# Designing a minibinder against dTDP-4-dehydrorhamnose 3,5-epimerase

The target is dTDP-4-dehydrorhamnose 3,5-epimerase.

Target sequence: MIFTELSVAGAFLIDLDPHADERGLFARAFCAREFAEHGLKDTFVQANFSHNIHRGTLRGLHYQRAPHAEVKLVRCARGALFDVVVDLRPDSPSYGRWAGAELSADNHCALYVPEGCAHGFETLVDDTDAFYLVSAFYASGAEAGMRWDDPQIAIDWPIYPPVLISPKDAAASLFKEYAP

Starting binder: SIIEEIIEELEAELEELEASAEDEDNDYAAAKRNKKGRKHYSDDSRNSPQYKLRFFLRSSIYQLTKLRDALQ

Predicted complex (target, then binder):
Amino acid sequence: MIFTELSVAGAFLIDLDPHADERGLFARAFCAREFAEHGLKDTFVQANFSHNIHRGTLRGLHYQRAPHAEVKLVRCARGALFDVVVDLRPDSPSYGRWAGAELSADNHCALYVPEGCAHGFETLVDDTDAFYLVSAFYASGAEAGMRWDDPQIAIDWPIYPPVLISPKDAAASLFKEYAP
Amino acid sequence: SIIEEIIEELEAELEELEASAEDEDNDYAAAKRNKKGRKHYSDDSRNSPQYKLRFFLRSSIYQLTKLRDALQ
């Protein structure tokens, strides 16, 4: 796998390194050794799947608070989506910054989302499937959100406004700047 | 209505800004063109005046449209 660190510290875009022939390709999509060599979380406890019927479906931004913070390893299994990470770690050199990437069935890319970062995506085509691993179990009392259109973070969503967003996600809290 | 007039003015400004983004001499266009060749995006261009204006226009049009629709 090929690891490229993003402008959010510890977030990575991960490309396959495939072996290709007339049948298609074969590639390692996860390797605990390669992740550990890059200082990344190498154990995951749940996998999640979402099917998104409509282009312009926005989900997020979501995270779990400590002590239930989670890493996400996100891929697009069908269609295409714009995947976003926002740094909510107060001690991070990239606090309050965002990074994103197009993930698709065609590019096979993954986005590694560190603990303490919020995650979301917007679908670019109809019938888009997101598939992601998480490093911590779901903890309903630790769920938190950040607003998709926060003016300080200012995410450059490809479809604006989104065609579809849940009431919960639309009503998420703004990013609060407690220190200048 | 006044709200509709404001929306129309903001939409015209957004359209003009997006048209100028295709100009190679524009700081926003240069930043956007560089991103087209990359696999990932970041907020490195967030400090550009054009980026900030685009975000403001998109957000303002959206909120005023919601307000207009709520008042009909």
């Amino acid at each position: 796998m090929i690891f490229t660190e993003l402008s959010v510290a510890g977030a990575f875009l991960i490309d396959l390194d495939p072996h290709a022939d007339e049948r298609g390709l074969f590639a390692r999509a996860f390797c605990a050794r390669e992740f550990a060599e890059h200082g990344l979380k190498d154990t995951f406890v749940q996998a999640n799947f979402s099917h998104n019927i409509h282009r312009g479906t926005l989900r997020g931004l979501h995270y779990q608070r400590a002590p239930h913070a989670e890493v996400k390893l996100v891929r697009c299994a069908r269609g295409a989506l714009f995947d976003v990470v926002v740094d909510l770690r107060p001690d991070s050199p990239s606090y309050g910054r965002w990074a994103g990437a197009e993930l698709s069935a065609d590019n096979h890319c993954a986005l590694y989302v560190p603990e303490g970062c919020a995650h979301g995506f917007e679908t670019l085509v109809d019938d888009t499937d997101a598939f992601y691993l998480v490093s911590a179990f779901y903890a309903s009392g630790a769920e938190a959100g950040m607003r998709w259109d926060d003016p300080q973070i200012a995410i450059d969503w490809p479809i604006y406004p989104p065609v579809l967003i849940s009431p919960k996600d639309a009503a998420a809290s703004l990013f609060k700047e407690y220190a200048p | 209505s006044i709200i509709e007039e404001i929306i129309e003015e903001l939409e015209a400004e957004l359209e003009e800004l997006e048209a100028s983004a295709e100009d190679e001499d524009n700081d926003y266009a240069a930043a956007k063109r560089n991103k087209k060749g990359r696999k990932h995006y970041s907020d490195d261009s967030r400090n550009s005046p054009q980026y900030k204006l685009r975000f403001f226009l998109r957000s303002s049009i959206y909120q005023l449209t919601k307000l207009r629709d709520a008042l009909q």

Every structure and outcome here comes from comparing computer predictions of the interface, and none is measured.

## The second helix and the binder's loops

Is the combination of binder substitutions D43V, R54H and R58V harmful or helpful? Very harmful, apparently: it is predicted to bind far worse than the starting design, which remains the incumbent, or best design so far.

In the binder, loop residue D43 forms a salt bridge with target R97 and hydrogen bonds with the backbone of target W98. R54 and R58, on its second helix, both pair with target D156. The substitutions remove these charges, and the variant cannot be placed reliably on the target. Lost charge pairing is a plausible cause, but no single substitution can be blamed.

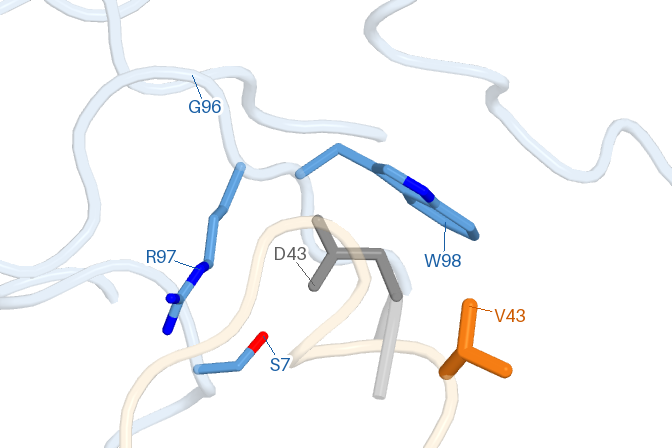
D43V beside target S7, G96, R97 and W98, with the old side chain gray, the new one orange and the target's residues blue. Here and below, any dashes link polar atoms that lie close in one sampled model; the text counts only contacts that most of the models share.

If D27R were made, would binding suffer? No, predicted binding would improve greatly, and this design becomes the incumbent.

Binder D27, in a loop, has no lasting contact with the target. Arginine there lies against target F82 and reaches target D156 through a salt bridge and a hydrogen bond to its backbone. Nearby, binder A29 settles against target W98 and D156, bonding to the latter through its own backbone, while binder K39 loses its salt bridge with target D15. Reversing the charge probably helps this loop approach the acidic D156.

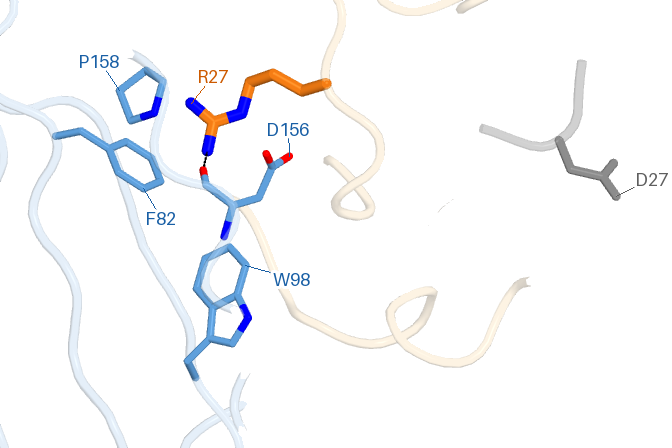
D27R with target F82, W98, D156 and P158, the old binder laid onto the new pose.

What is R58V alone likely to do to binding? It is predicted to diminish it sharply, so the incumbent stays.

Binder R58 pairs with target D156, hydrogen bonds to the backbone of target W157 and rests against target Y160. Valine is short, uncharged and unable to donate a side-chain hydrogen bond, which probably explains why no dependable complex emerges. This substitution could account for the earlier triple's result, though that does not clear the other two.

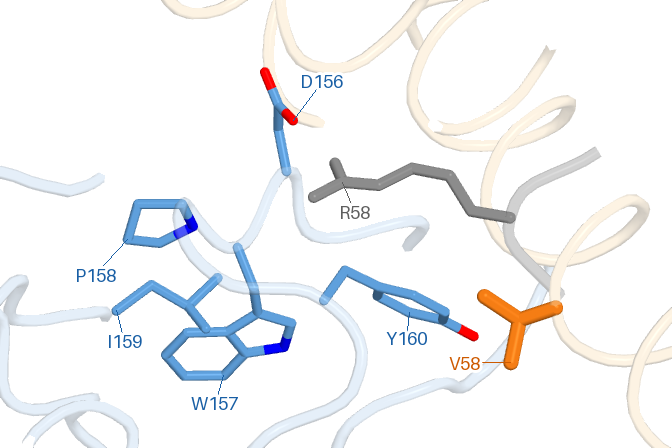
R58V with target D156, W157, P158, I159 and Y160, the variant laid onto the earlier design's pose.

Is the A29H design better, worse or the same as the incumbent? About the same in predicted binding, so alanine stays.

Histidine in this binder loop still touches and hydrogen bonds to target D156, but gives up alanine's contact with target W98. Binder R27 loses its bond to the D156 backbone, while binder D43 gains a backbone bond with W98. These gains and losses may roughly cancel.

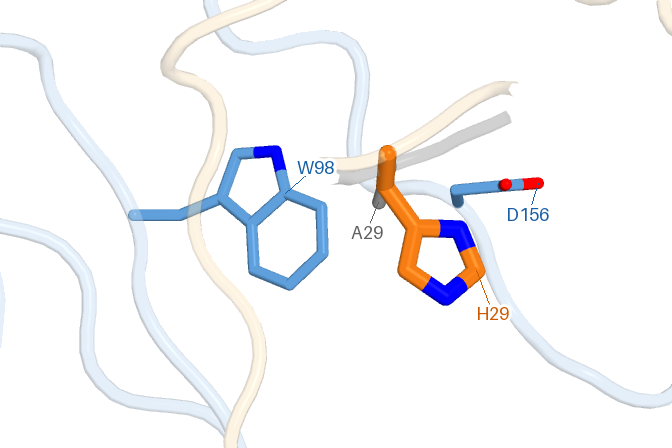
A29H beside target W98 and D156.

## The second strand and the loop that follows it

Is S45N harmful or helpful? Helpful, according to the prediction, and it joins D27R in the incumbent.

Neither serine nor asparagine at this binder loop position holds a steady contact with the target. The only contact change is that binder R27 loses its hydrogen bond to the backbone of target D156, so the contacts do not explain the gain.

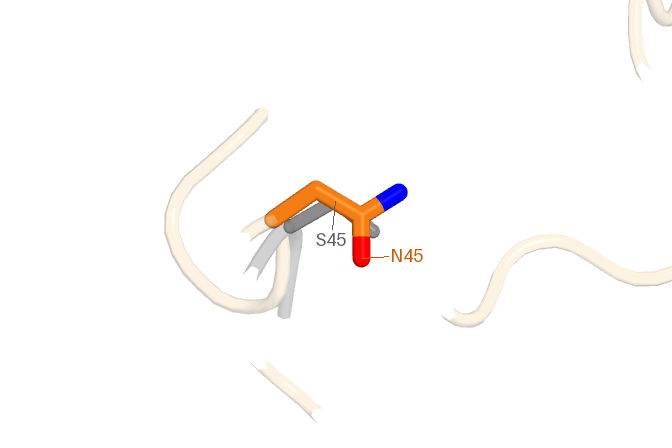
S45N, with no target residue close enough to be drawn.

If D44E were made, would binding suffer? No, it is expected to hold steady, and the incumbent keeps D44.

This binder loop aspartate forms a salt bridge with target R97. Glutamate carries the same charge on a longer side chain, yet only grazes R97. The bridge therefore seems to contribute little.

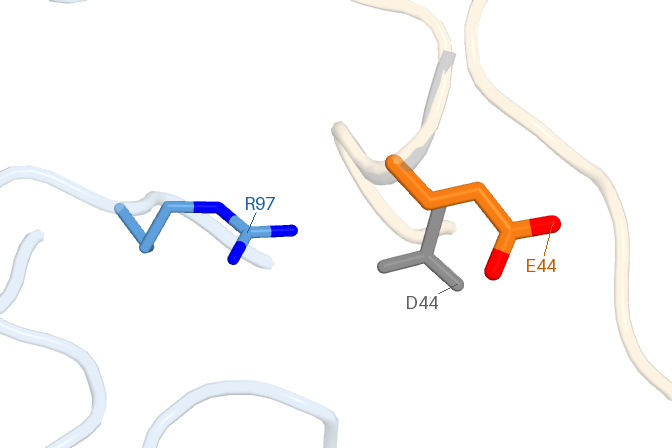
D44E beside target R97.

What is Y41H likely to do to binding? Diminish it severely, the prediction says, so it is not kept.

Y41, on the binder's second strand, lays its ring against target F82 and W98, and both touches and pairs backbone to backbone with target G100. With histidine, the binder has no reliable placement. The smaller, more polar ring probably covers this aromatic patch poorly.

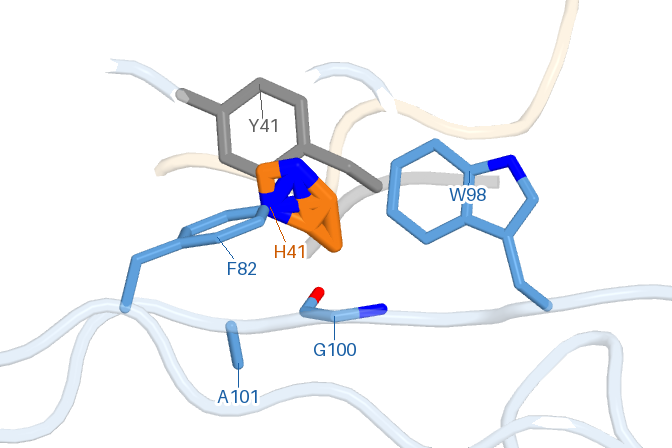
Y41H among target F82, W98, G100 and A101.

Does the Y41Q design bind better, worse or the same as the incumbent? Far worse, as modelled, and tyrosine stays.

Glutamine could in principle keep the backbone bond to target G100, but it has no ring to offer target F82 and W98, and again the binder's position is uncertain. Together with histidine, it suggests that this site needs a broad, largely nonpolar surface.

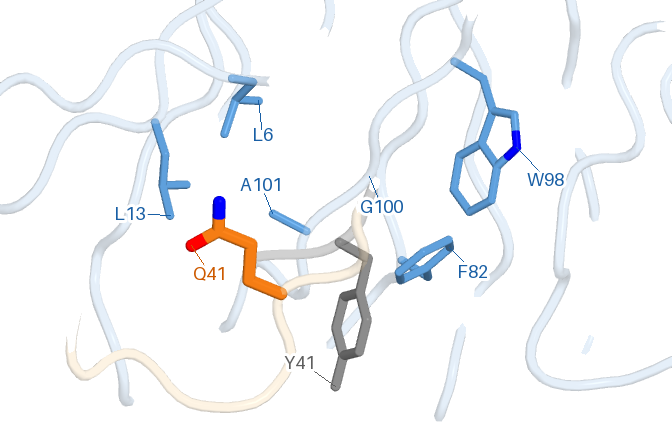
Y41Q among target L6, L13, F82, W98, G100 and A101.

Is K39R harmful or helpful? Neither, apparently: predicted binding is about level, and the incumbent stands.

Lysine on the binder's second strand only brushes target L13 and A101, and arginine merely adds a faint touch of target E102. Elsewhere, binder D43 and R46 gain bonds to the target backbone, while binder K36 loses its bond to target L16 and binder R38 its contact with target D15. Neither basic residue at position 39 appears to carry much of the interface.

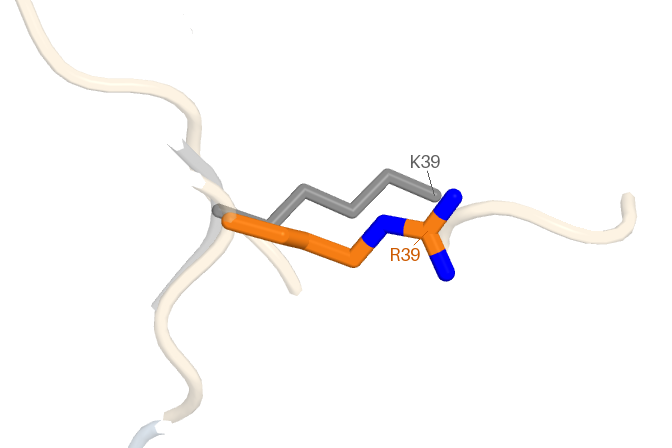
K39R, with no target residue near enough to be drawn.

## Across the strands, loops and second helix

If R27D, N34G and S59R were made together, would binding suffer? Yes, predicted binding would suffer badly, and none is carried forward.

On the binder's second helix, S59 only skims target Y160, whereas arginine forms a salt bridge with target D149, bonds to its backbone and leans on target P151. However, glycine on the binder's first strand loses N34's hydrogen bonds to target T4 and D15.

Binder R27 has no steady contact in this incumbent, nor does the aspartate replacing it. Yet binder A29 loses its hold on target W98 and D156, and binder K39 regains target D15, reversing the shifts seen with D27R. That makes R27D a suspect, although its effect is not isolated here.

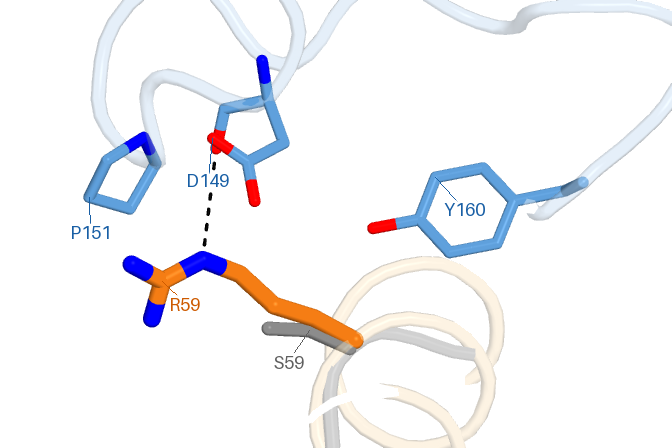
S59R beside target D149, P151 and Y160.

What are N34M, S42V and F55A together likely to do to binding? They are predicted to weaken it greatly, leaving the incumbent in place.

Methionine cannot reproduce binder N34's polar bonds to target T4 and D15. Binder S42, on the second strand, has only glancing contact with target S7 and W98. Binder F55, on the second helix, covers target P151 and A154 with a ring that alanine lacks. Losing that cover may matter, but with simultaneous changes and no trustworthy complex, the cause stays open.

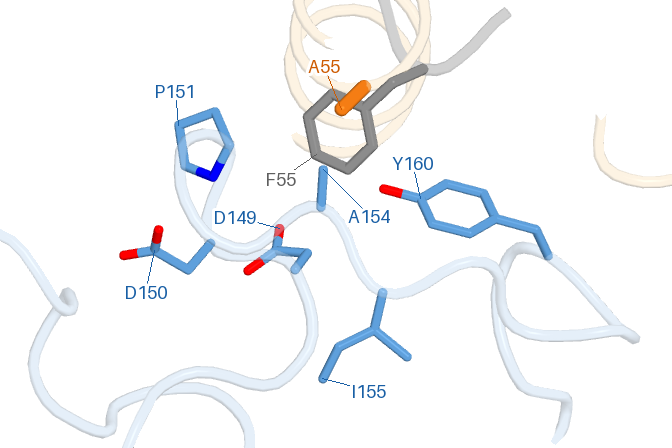
F55A among target D149, D150, P151, A154, I155 and Y160.

Is the D44N design better, worse or the same as the incumbent? Much the same, by prediction, so D44 remains.

The neutral amide replaces the binder's salt bridge to target R97 with a hydrogen bond. Binder R46 comes to rest against R97 and loses its bond to the backbone of target G96. As with glutamate, the salt bridge looks dispensable.

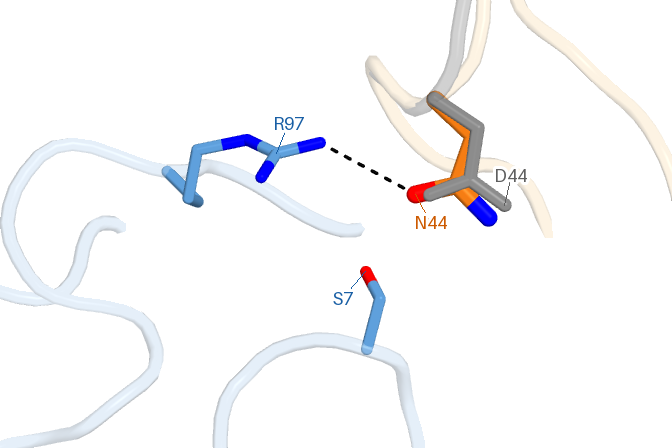
D44N beside target S7 and R97.

Is combining K36Y, K39W and Y41L harmful or helpful? Strongly harmful in the prediction, and the incumbent is unchanged.

Binder loop residue K36 touches target I2 and D15 and bonds to the backbone of target L16, while tyrosine there finds no stable partner. Binder W39 stays peripheral, near target A101 and E102. Binder L41 keeps the backbone bond to target G100 and the contact with target W98, but no longer reaches target F82. Binder A29 also loses its contacts. The result fits a need for a large ring at position 41, without proving that leucine is responsible.

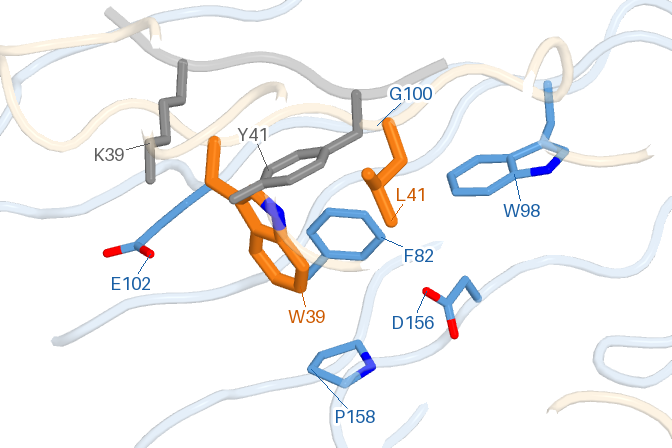
Y41L and K39W with target F82, W98, G100, E102, D156 and P158.

If S59G were made, would binding suffer? No, computed binding would hold steady, and the incumbent keeps serine.

Both residues make only marginal contact with target Y160, and binder R46 gains a bond to the backbone of target I153. Glycine generally destabilizes helices, but no penalty is evident here, at what seems to be the interface's edge.

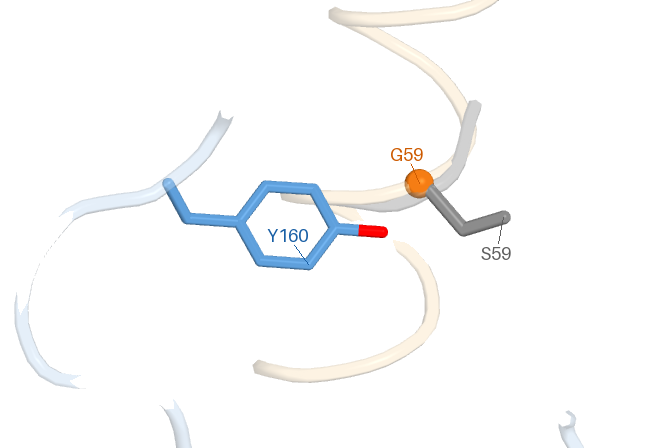
S59G beside target Y160.

## The loops facing target W98 and D156

What are Y28F, D43S and S59T together likely to do to binding? They are predicted to enhance it, and all three enter the incumbent.

Binder Y28 scarcely meets target D156, whereas F28 bonds to it through its own backbone. Binder S43 gives up the salt bridge with target R97 but stays against target W98 and adds a backbone-to-backbone bond there. Binder T59, like serine, only skims target Y160. Binder R46 and Y51 gain contact with target I153 and A154 respectively, while binder Y41 sits less snugly on target G100. Better seating of the loops may explain the gain, but no substitution earns the credit alone.

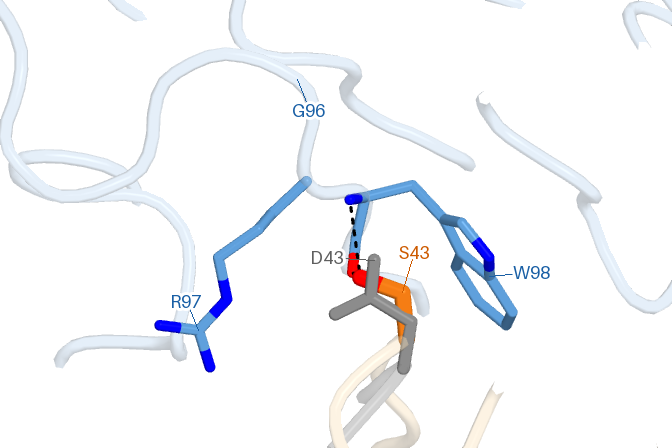
D43S beside target G96, R97 and W98.

Is the F28M design better, worse or the same as the incumbent? Worse in predicted binding, so phenylalanine stays.

Methionine loses the bond from the binder's backbone to target D156. Binder R27 also leaves target F82, and binder A29 loses its contact with target W98 and its bond to D156. Since methionine has the same backbone atoms, the rigid ring may act indirectly, by holding the loop in shape.

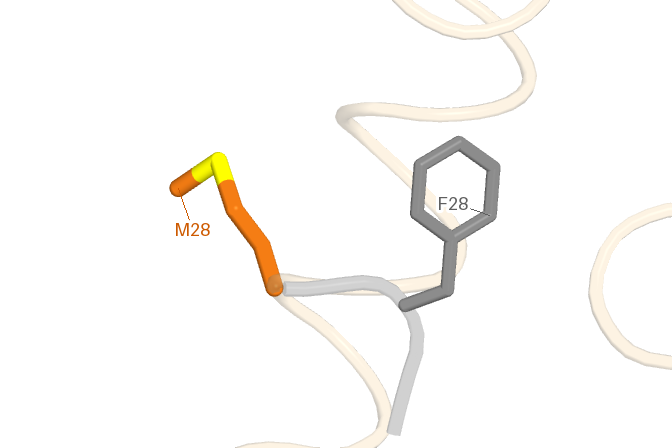
F28M, the old binder laid onto the new pose, with no target residue close enough to be drawn.

## The whole interface

The best design carries D27R, Y28F, D43S, S45N and S59T, and is predicted to bind far better than the start.

Its sequence: SIIEEIIEELEAELEELEASAEDEDNRFAAAKRNKKGRKHYSSDNRNSPQYKLRFFLRTSIYQLTKLRDALQ

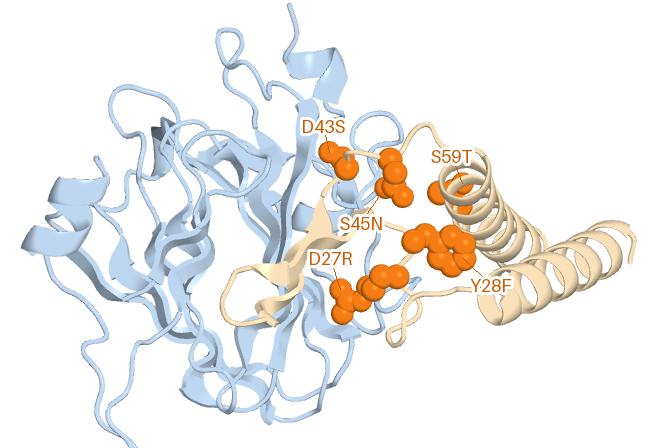
The whole final complex, target pale blue and binder pale orange, with side chains that differ from the start as orange spheres.

The predictions most clearly favor a large aromatic residue at binder position 41, against target F82 and W98, and arginine at binder position 58, reaching target D156, W157 and Y160. In the binder loop beside target D156, they prefer arginine to aspartate at 27 and phenylalanine to methionine at 28, with alanine or histidine acceptable at 29. They also prefer asparagine to serine at 45, for no visible reason.

The modelled interface further uses binder rings at H40, Y51, F55 and Y62 to cover nonpolar target surface, binder R54 to pair with target D156, and binder N34 and R38 to engage target D15, though none of these is tested alone. Binder positions 39, 44 and 59 tolerate the single substitutions tried. The predictions argue against a smaller polar residue at 41, a short uncharged one at 58, an acidic one at 27, and changes that loosen the binder's 27–29 loop from target W98 and D156.